# Designing a minibinder against Ribonuclease HI

The target is Ribonuclease HI from Rosistilla.

Target sequence: MVAALPEYLLVCETRLDEEDRHHWRFSLETILGQSVVEASDHEPCDLNRLALLAVVRGLEALDGPSCVTMMCSNRYVIHGLRNGLSAWRETRFSWDHFGRMVTIPNADLWRRIDRALDIHQVSTCWLSAAFLSQGRNAARMPESRPAPLDRIRKWLAGQAVADTPTFAVA

Starting binder sequence: MKEKKKKVLENLKKAYEKSGMSSSEKRALKFVALSAVESGFKDPIKIETENGKEIIFDPKSLEIIIR

Modelled complex:
Amino acid sequence: MVAALPEYLLVCETRLDEEDRHHWRFSLETILGQSVVEASDHEPCDLNRLALLAVVRGLEALDGPSCVTMMCSNRYVIHGLRNGLSAWRETRFSWDHFGRMVTIPNADLWRRIDRALDIHQVSTCWLSAAFLSQGRNAARMPESRPAPLDRIRKWLAGQAVADTPTFAVA
Amino acid sequence: MKEKKKKVLENLKKAYEKSGMSSSEKRALKFVALSAVESGFKDPIKIETENGKEIIFDPKSLEIIIR
């Protein structure tokens, strides 16, 4: 691609809240470490679907065609992006199950990712889960951020910590 | 902290020269190393790239291992 595409890091994670509900979260950052967009929410779905939501929502938050390095700890997401998507695209997100074509799990989200990959250049990296859950705070403190996303970010970083015993928070 | 960041940047430069890394690999490693140092995360961190590299950053020693 021509050198004009903006470059971002997309960091995606999942966490549990104190009621054992799963939350997705993404952070889009410039390559200089400035947070551009952060968002999170909980959804009553399994961890693989939750991790996909973080990726989908992160890619869809981009303003225009971009070069993205996506990082997460979910192997299902990484495998799907690296190995599955091209085949699923050819089979219209379905597979043969006893002679019938059946939609793959999370086909709705994989279709949204496929559309995003028509727009963006995405590379993937798998990262240790412990680092993603703990070690990202410096990259999440930008000079300015959208106000609604800031409340959500505080909820994940501060609320999950604040709703646990204070010794769990720095 | 400035001293640690300086050492990390030096080690990143050496790793880049030694391993022939893609731009995305360089970005991921830099993000991980600097974020770990700034946050105080102390356990070794593994990165697995789509080009098949396994990269380990140790925040205690600031060393980078590429396999």

All structures and binding effects described here are computed, and none is measured.

## R27P/F31K/A36D

The R27P/F31K/A36D variant, edited in the binder's second helix, is predicted to lose affinity relative to the starting sequence, our initial working design. Proline gives up R27's salt bridge with target E7 and may strain the helix. Lysine pairs with target E29 but loses F31's hydrophobic contacts with target V11 and M71, while D36 finds no lasting partner. Any of these could contribute, and none is kept.

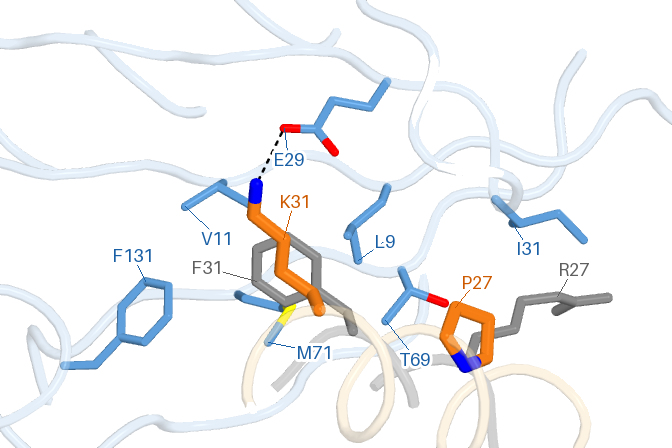
F31K and R27P near target L9, V11, E29, I31 and M71, with old side chains in gray, new ones in orange and target residues in blue. Only one of the repeated predictions is pictured each time, with dashes for its possible hydrogen bonds; the discussion ignores those that don't recur across predictions.

## V32W

With V32W, the binder likely ranks far below the working design. This helical valine rests against target L127 and F131, and with tryptophan the complex cannot be modelled reliably. The space probably suits a compact hydrophobic group and is too tight for an indole ring.

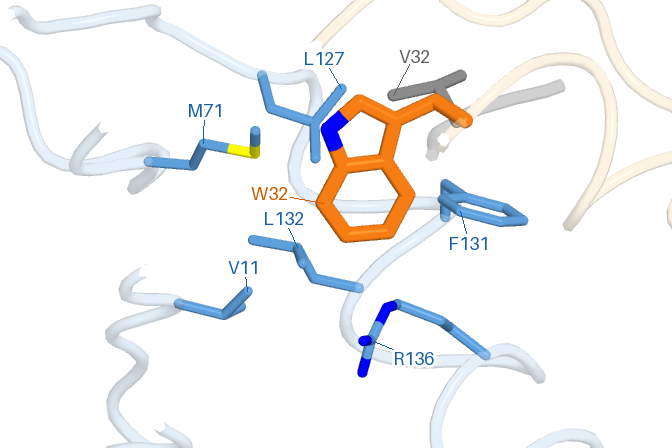
V32W beside target M71, L127 and F131.

## F31L/I47A/T49S

Versus the working design, F31L/I47A/T49S is probably a much weaker binder. No dependable binding geometry emerges. In the working design, helical F31 covers target L9, V11 and M71, while I47 and T49, on the binder's first strand, meet target C125. All three edits remove carbon atoms, plausibly leaving the interface underfilled.

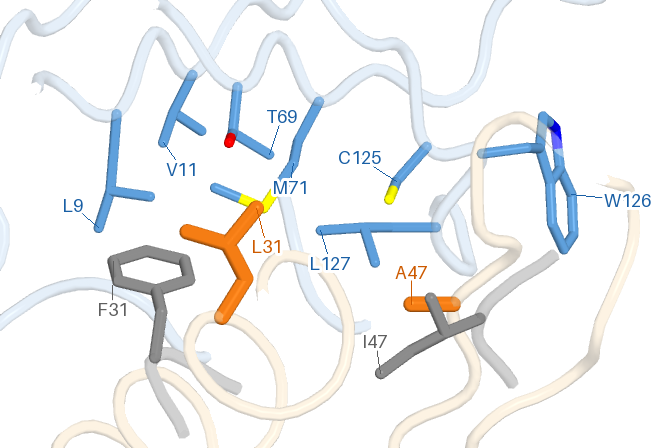
F31L and I47A laid onto the earlier pose, near target L9, M71, C125 and L127.

## R27L/V32E/E48A

The R27L/V32E/E48A variant is expected to lose much of its affinity. Its placement on the target is uncertain, so we reason from the old contacts. The edits remove the salt bridges from binder R27 to target E7 and from the strand residue E48 to target R75. They also put a carboxylate beside target L127 and F131, where burying a charge should be costly.

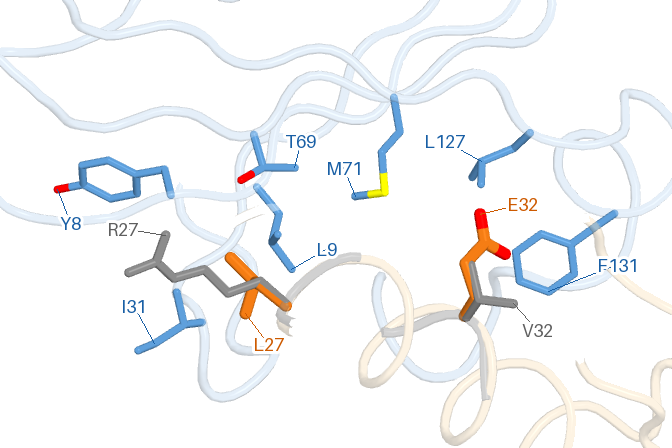
R27L and V32E laid onto the earlier pose, near target I31, L127 and F131.

## R27K/F31I/E50N

With R27K/F31I/E50N, the binder likely falls well below the working design. Lysine preserves the salt bridge to target E7, making it the least obvious cause. Isoleucine leaves target V11 and M71 for target I31 and L32. On the binder's strand, N50 still hydrogen-bonds to target T124 but loses the backbone pairing with it, along with contacts to target R82 and S123. Both the helix and the strand appear less well seated.

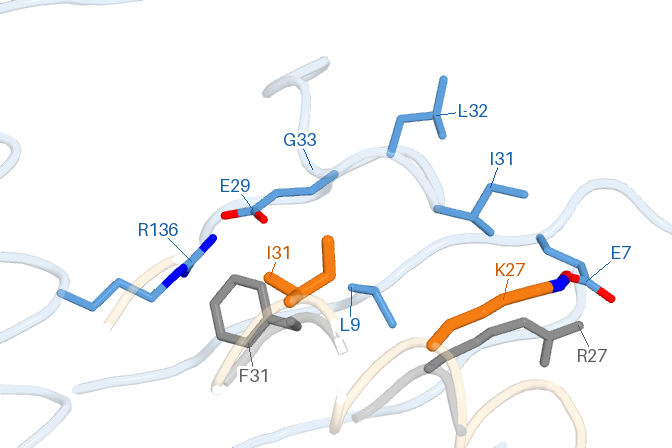
F31I and R27K near target E7, L9, I31 and L32.

## S39Q

Versus the working design, S39Q is probably an equally good binder. The serine, late in the second helix, hydrogen-bonds to the backbone of target G135, whereas glutamine only grazes target R140. That hydrogen bond therefore seems dispensable. With no gain, the working design stays as it is.

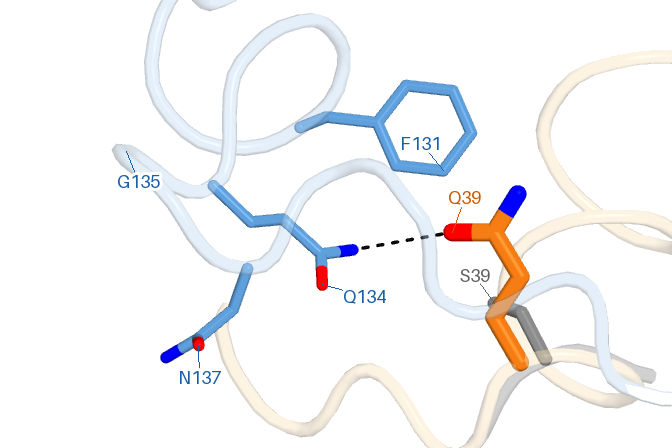
S39Q near target F131, Q134 and G135.

## R27M/S39E/E48D

The R27M/S39E/E48D variant is predicted to keep roughly the affinity of the working design. Methionine trades the salt bridge for contacts along target E7, Y8 and L9, and E39 lies against target G135 and R136. Aspartate, though shorter than glutamate, retains the salt bridge to target R75 and the backbone pairing with target W126. Charge may matter more than length at position 48, although the edits could offset one another. They are not carried forward.

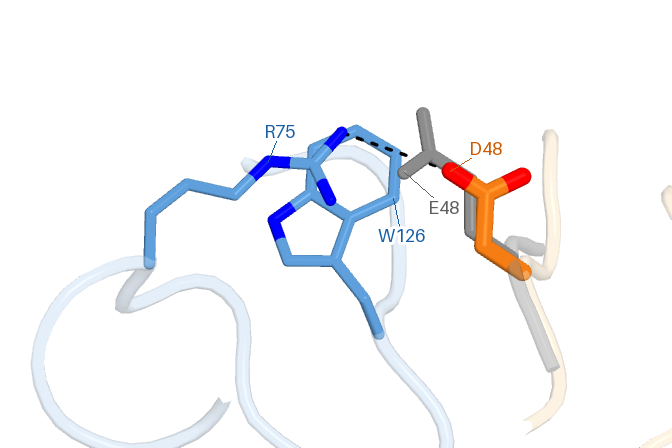
E48D beside target R75 and W126.

## K46R/E48S/E50S

With K46R/E48S/E50S, the binder likely ranks far below the working design, and its position on the target is unresolved. The original strand residues pair through their backbones with target S128, W126 and T124, respectively, extending a β-sheet across the interface. Serine can make the same backbone bonds, so the loss may reflect the missing glutamate side chains, which reach target R75, R82 and S123. A contribution from K46R cannot be excluded.

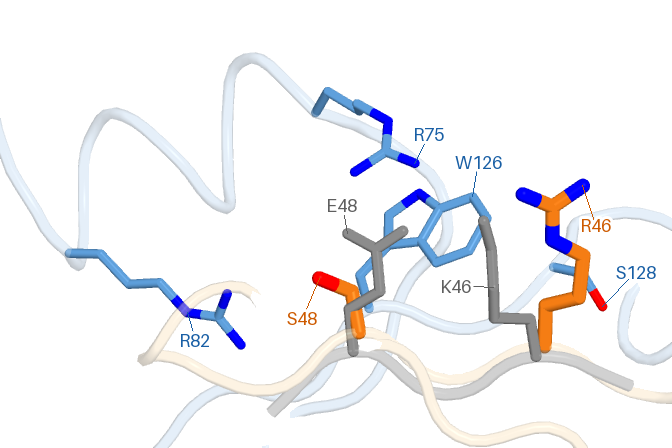
E48S and K46R laid onto the earlier pose, near target R75, R82, W126 and S128.

## A36M

Versus the working design, A36M is probably a far weaker binder. The helical alanine only brushes target F131, and methionine gains no stable contact. Instead the binder shifts, separating its A28 from target C125, S39 from target G135 and F41 from target A130. A larger side chain may disturb how the helix sits, so even a position with little target contact can be constrained.

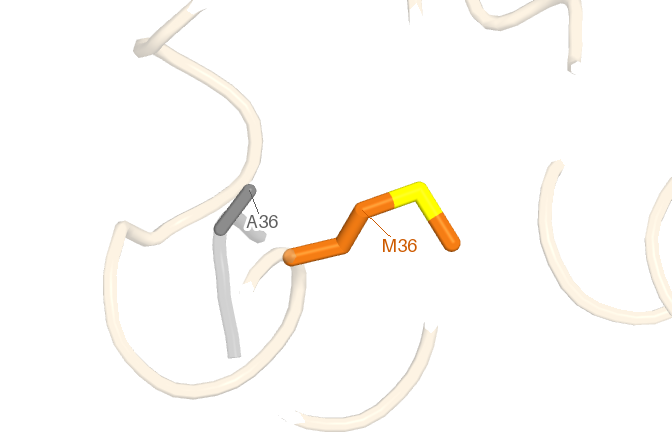
A36M, with the old binder laid onto the new pose and no target residue close enough to draw.

## F31W/S35V/E50K

The F31W/S35V/E50K variant is expected to suffer a large loss of affinity. No trustworthy complex is obtained. Tryptophan enlarges the ring facing target L9, V11 and M71, valine puts a branched side chain in the helix beside target F131, and lysine brings positive charge toward target R82. Crowding or repulsion is plausible, but this combination cannot tell us how each edit behaves alone.

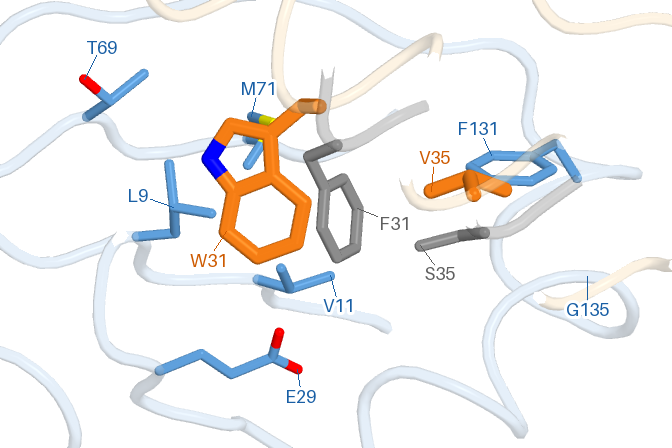
F31W and S35V laid onto the earlier pose, near target L9, V11, M71 and F131.

## S39Q/E48M/T49V

With S39Q/E48M/T49V, the binder likely ranks far below the working design. Since S39Q alone changes little, suspicion falls on the strand edits. Methionine keeps the backbone pairing with target W126 but loses the links to target R75 and R82, and V49 makes only glancing contact with target C125. The binder shifts, and its I47 also leaves C125. Backbone pairing alone seems insufficient to hold the strand in place.

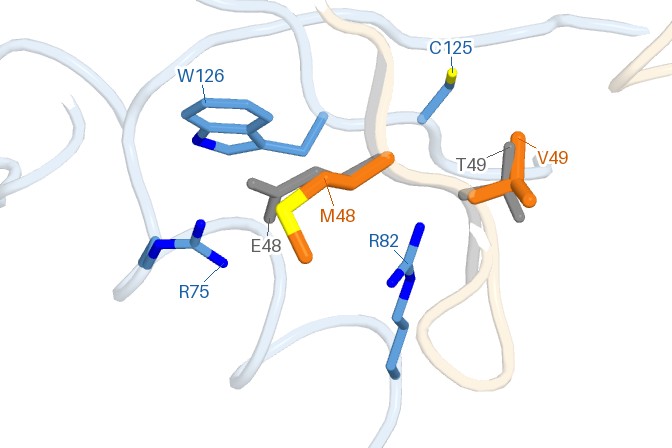
E48M and T49V near target R75, R82, C125 and W126, with the old binder laid onto the new pose.

## F31L/K46Q/I47A

Versus the working design, F31L/K46Q/I47A is probably much weaker, and it has no well-defined docking position. K46Q alters a side chain that lies against target W126. The other edits shrink the binder's hydrophobic groups facing target M71 and L127. F31L and I47A have now appeared together in two poor variants, which implicates the pair without separating their effects.

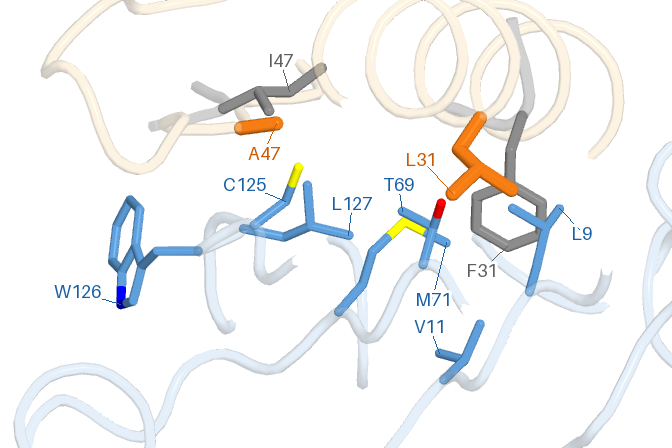
F31L and I47A laid onto the earlier pose, near target V11, M71, C125 and L127.

## I45F

The I45F variant is predicted to lose a great deal of affinity. On the binder's first strand, isoleucine touches target F131, and phenylalanine reaches target L127 as well. However, the binder moves: its V32 and S35 lose target F131, and its S39 loses target G135. The larger ring apparently gains local contact by pushing the helix away.

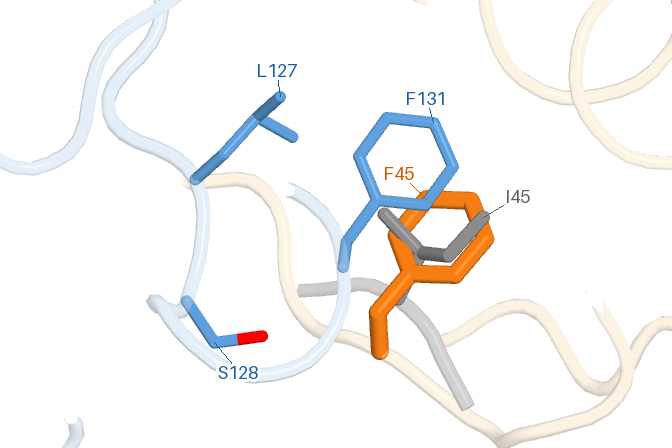
I45F near target L127, S128 and F131, with the old binder laid onto the new pose.

## R27H

With R27H, the binder likely ranks above the working design. Histidine replaces the salt bridge to target E7 with a hydrogen bond and stays against target I31. Nearby, binder S24 gains a hydrogen bond to target T69. A compact polar ring may seat this end of the helix better than a long, flexible arginine. R27H joins the working design and is present in what follows unless edited again.

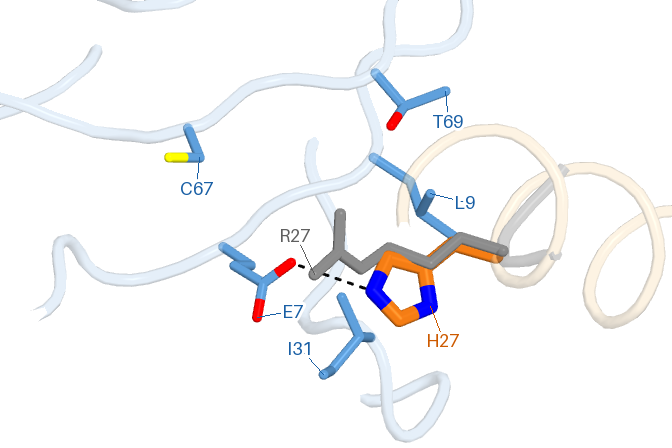
R27H near target E7, I31 and T69.

## I47H

Versus the updated working design, I47H is probably a far weaker binder. The strand's isoleucine lies against target C125 and L127, and with histidine no convincing complex is found. A flat, polar ring presumably fits this nonpolar site poorly. This single edit points to position 47 as important in its own right.

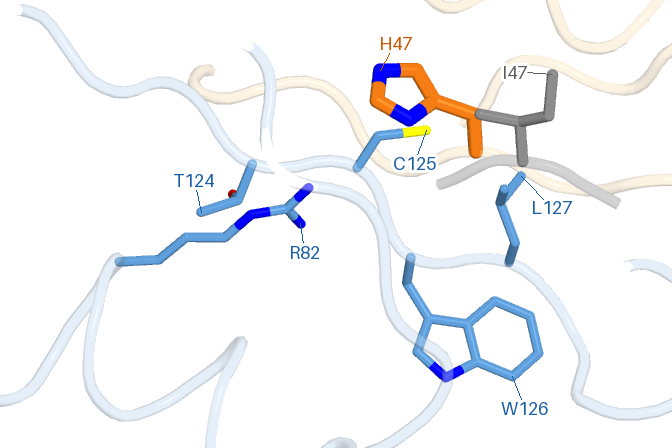
I47H near target C125, W126 and L127.

## H27T/V32A/E48Q

The H27T/V32A/E48Q variant is expected to bind much more weakly than the working design. Threonine touches target L9 but loses target E7 and I31, and alanine meets target F131 without reaching L127. Glutamine reduces the salt bridge with target R75 to a hydrogen bond. Binder I47 and T49 also leave target C125, so the cost may be spread over several sites.

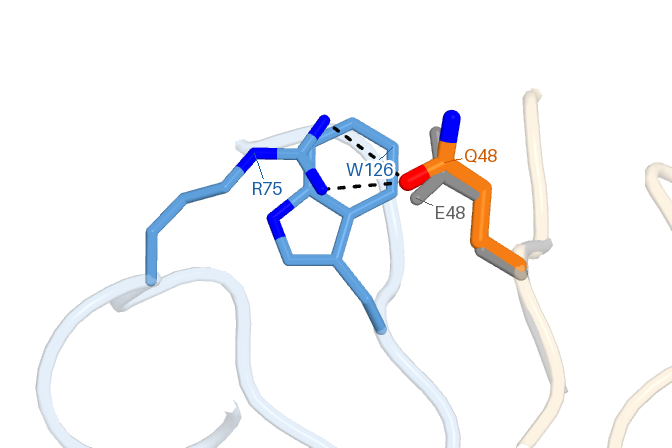
E48Q beside target R75 and W126.

## E50P

With E50P, the binder likely ranks below the working design. Glutamate hydrogen-bonds to target T124 through both its backbone and its side chain, and lies against target R82 and S123. Proline has neither a backbone NH nor a polar side chain, and merely touches T124. The end of the paired strand probably loosens.

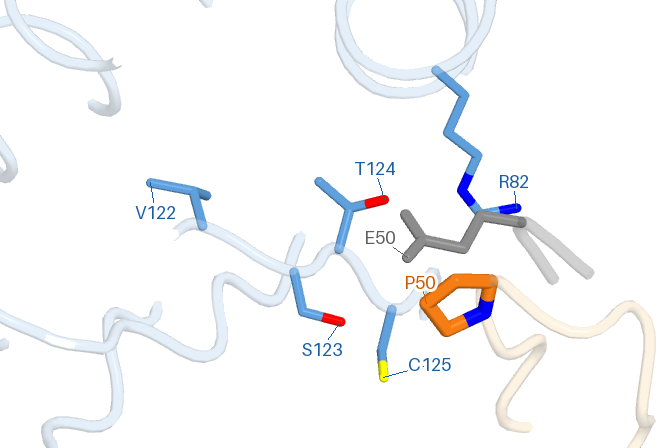
E50P near target R82, S123 and T124.

## E50F

Versus the working design, E50F is probably the weaker binder. Phenylalanine keeps the backbone pairing with target T124 and rests against target R82, but it cannot make glutamate's side-chain hydrogen bonds. Proline lacks those too, suggesting that the polar side chain itself contributes. E50 stays.

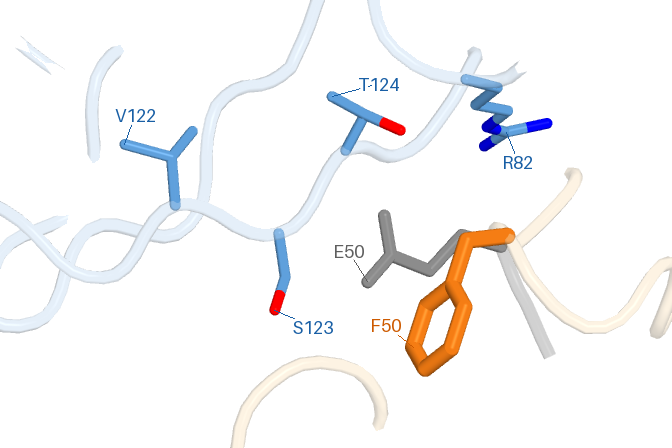
E50F near target R82, S123 and T124.

## F31W/F41Y/I45V

The F31W/F41Y/I45V variant is predicted to gain affinity over the working design. Tryptophan keeps F31's contacts with target L9, V11, M71 and F131, gives up target R136, reaches target L127 and L132, and hydrogen-bonds to target E29. In the binder's loop, Y41 retains target F131 and Q134, while the smaller V45 still touches F131. Binder A36 settles against F131, though binder K46 loses its backbone pairing with target S128.

The indole offers an attractive explanation, since it combines a broad hydrophobic face with a hydrogen-bond donor. Yet F31W also occurs in the poorly ranked variant with S35V/E50K, so its context matters, and no edit can take sole credit. All three are carried forward.

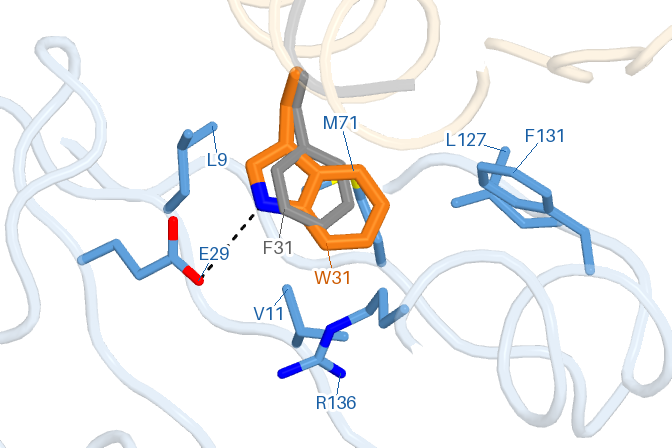
F31W among target L9, V11, E29, M71, L127 and F131.

## The resulting design

The best design overall carries R27H/F31W/F41Y/I45V. It is predicted to bind far better than the starting sequence, and its interface is modelled with confidence.

Final binder sequence: MKEKKKKVLENLKKAYEKSGMSSSEKHALKWVALSAVESGYKDPVKIETENGKEIIFDPKSLEIIIR

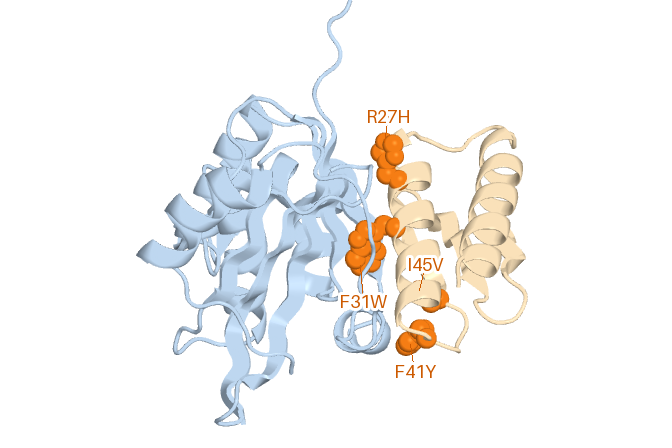
The whole final complex, with the target in pale blue, the binder in pale orange and side chains that differ from the start as orange spheres.

## What this target wants from a binder

The predictions favor a helix covering the target's hydrophobic patch, formed by L9, V11, M71, L127 and F131, beside a strand that pairs with the target backbone around W126.

On the binder's helix, they favor a large aromatic at position 31, with tryptophan in the best design accompanied by Y41 and V45. Histidine is preferred at 27, facing target E7 and I31. Positions 32 and 36 suit compact nonpolar residues, valine and alanine, while 39 tolerates other polar side chains.

On the binder's strand, they favor isoleucine at 47, against target C125 and L127, and glutamate at 50, bonding to target T124. An acidic residue at 48, facing target R75, also appears useful, although every edit there comes with others.

The computed results argue against extra bulk at binder positions 32, 36 and 45, a polar ring at 47, and proline or phenylalanine at 50. Less directly, they discourage losing the aromatic ring at 31 or the charge at 48. A new contact appears worthwhile only if the helix and strand both remain seated on the target.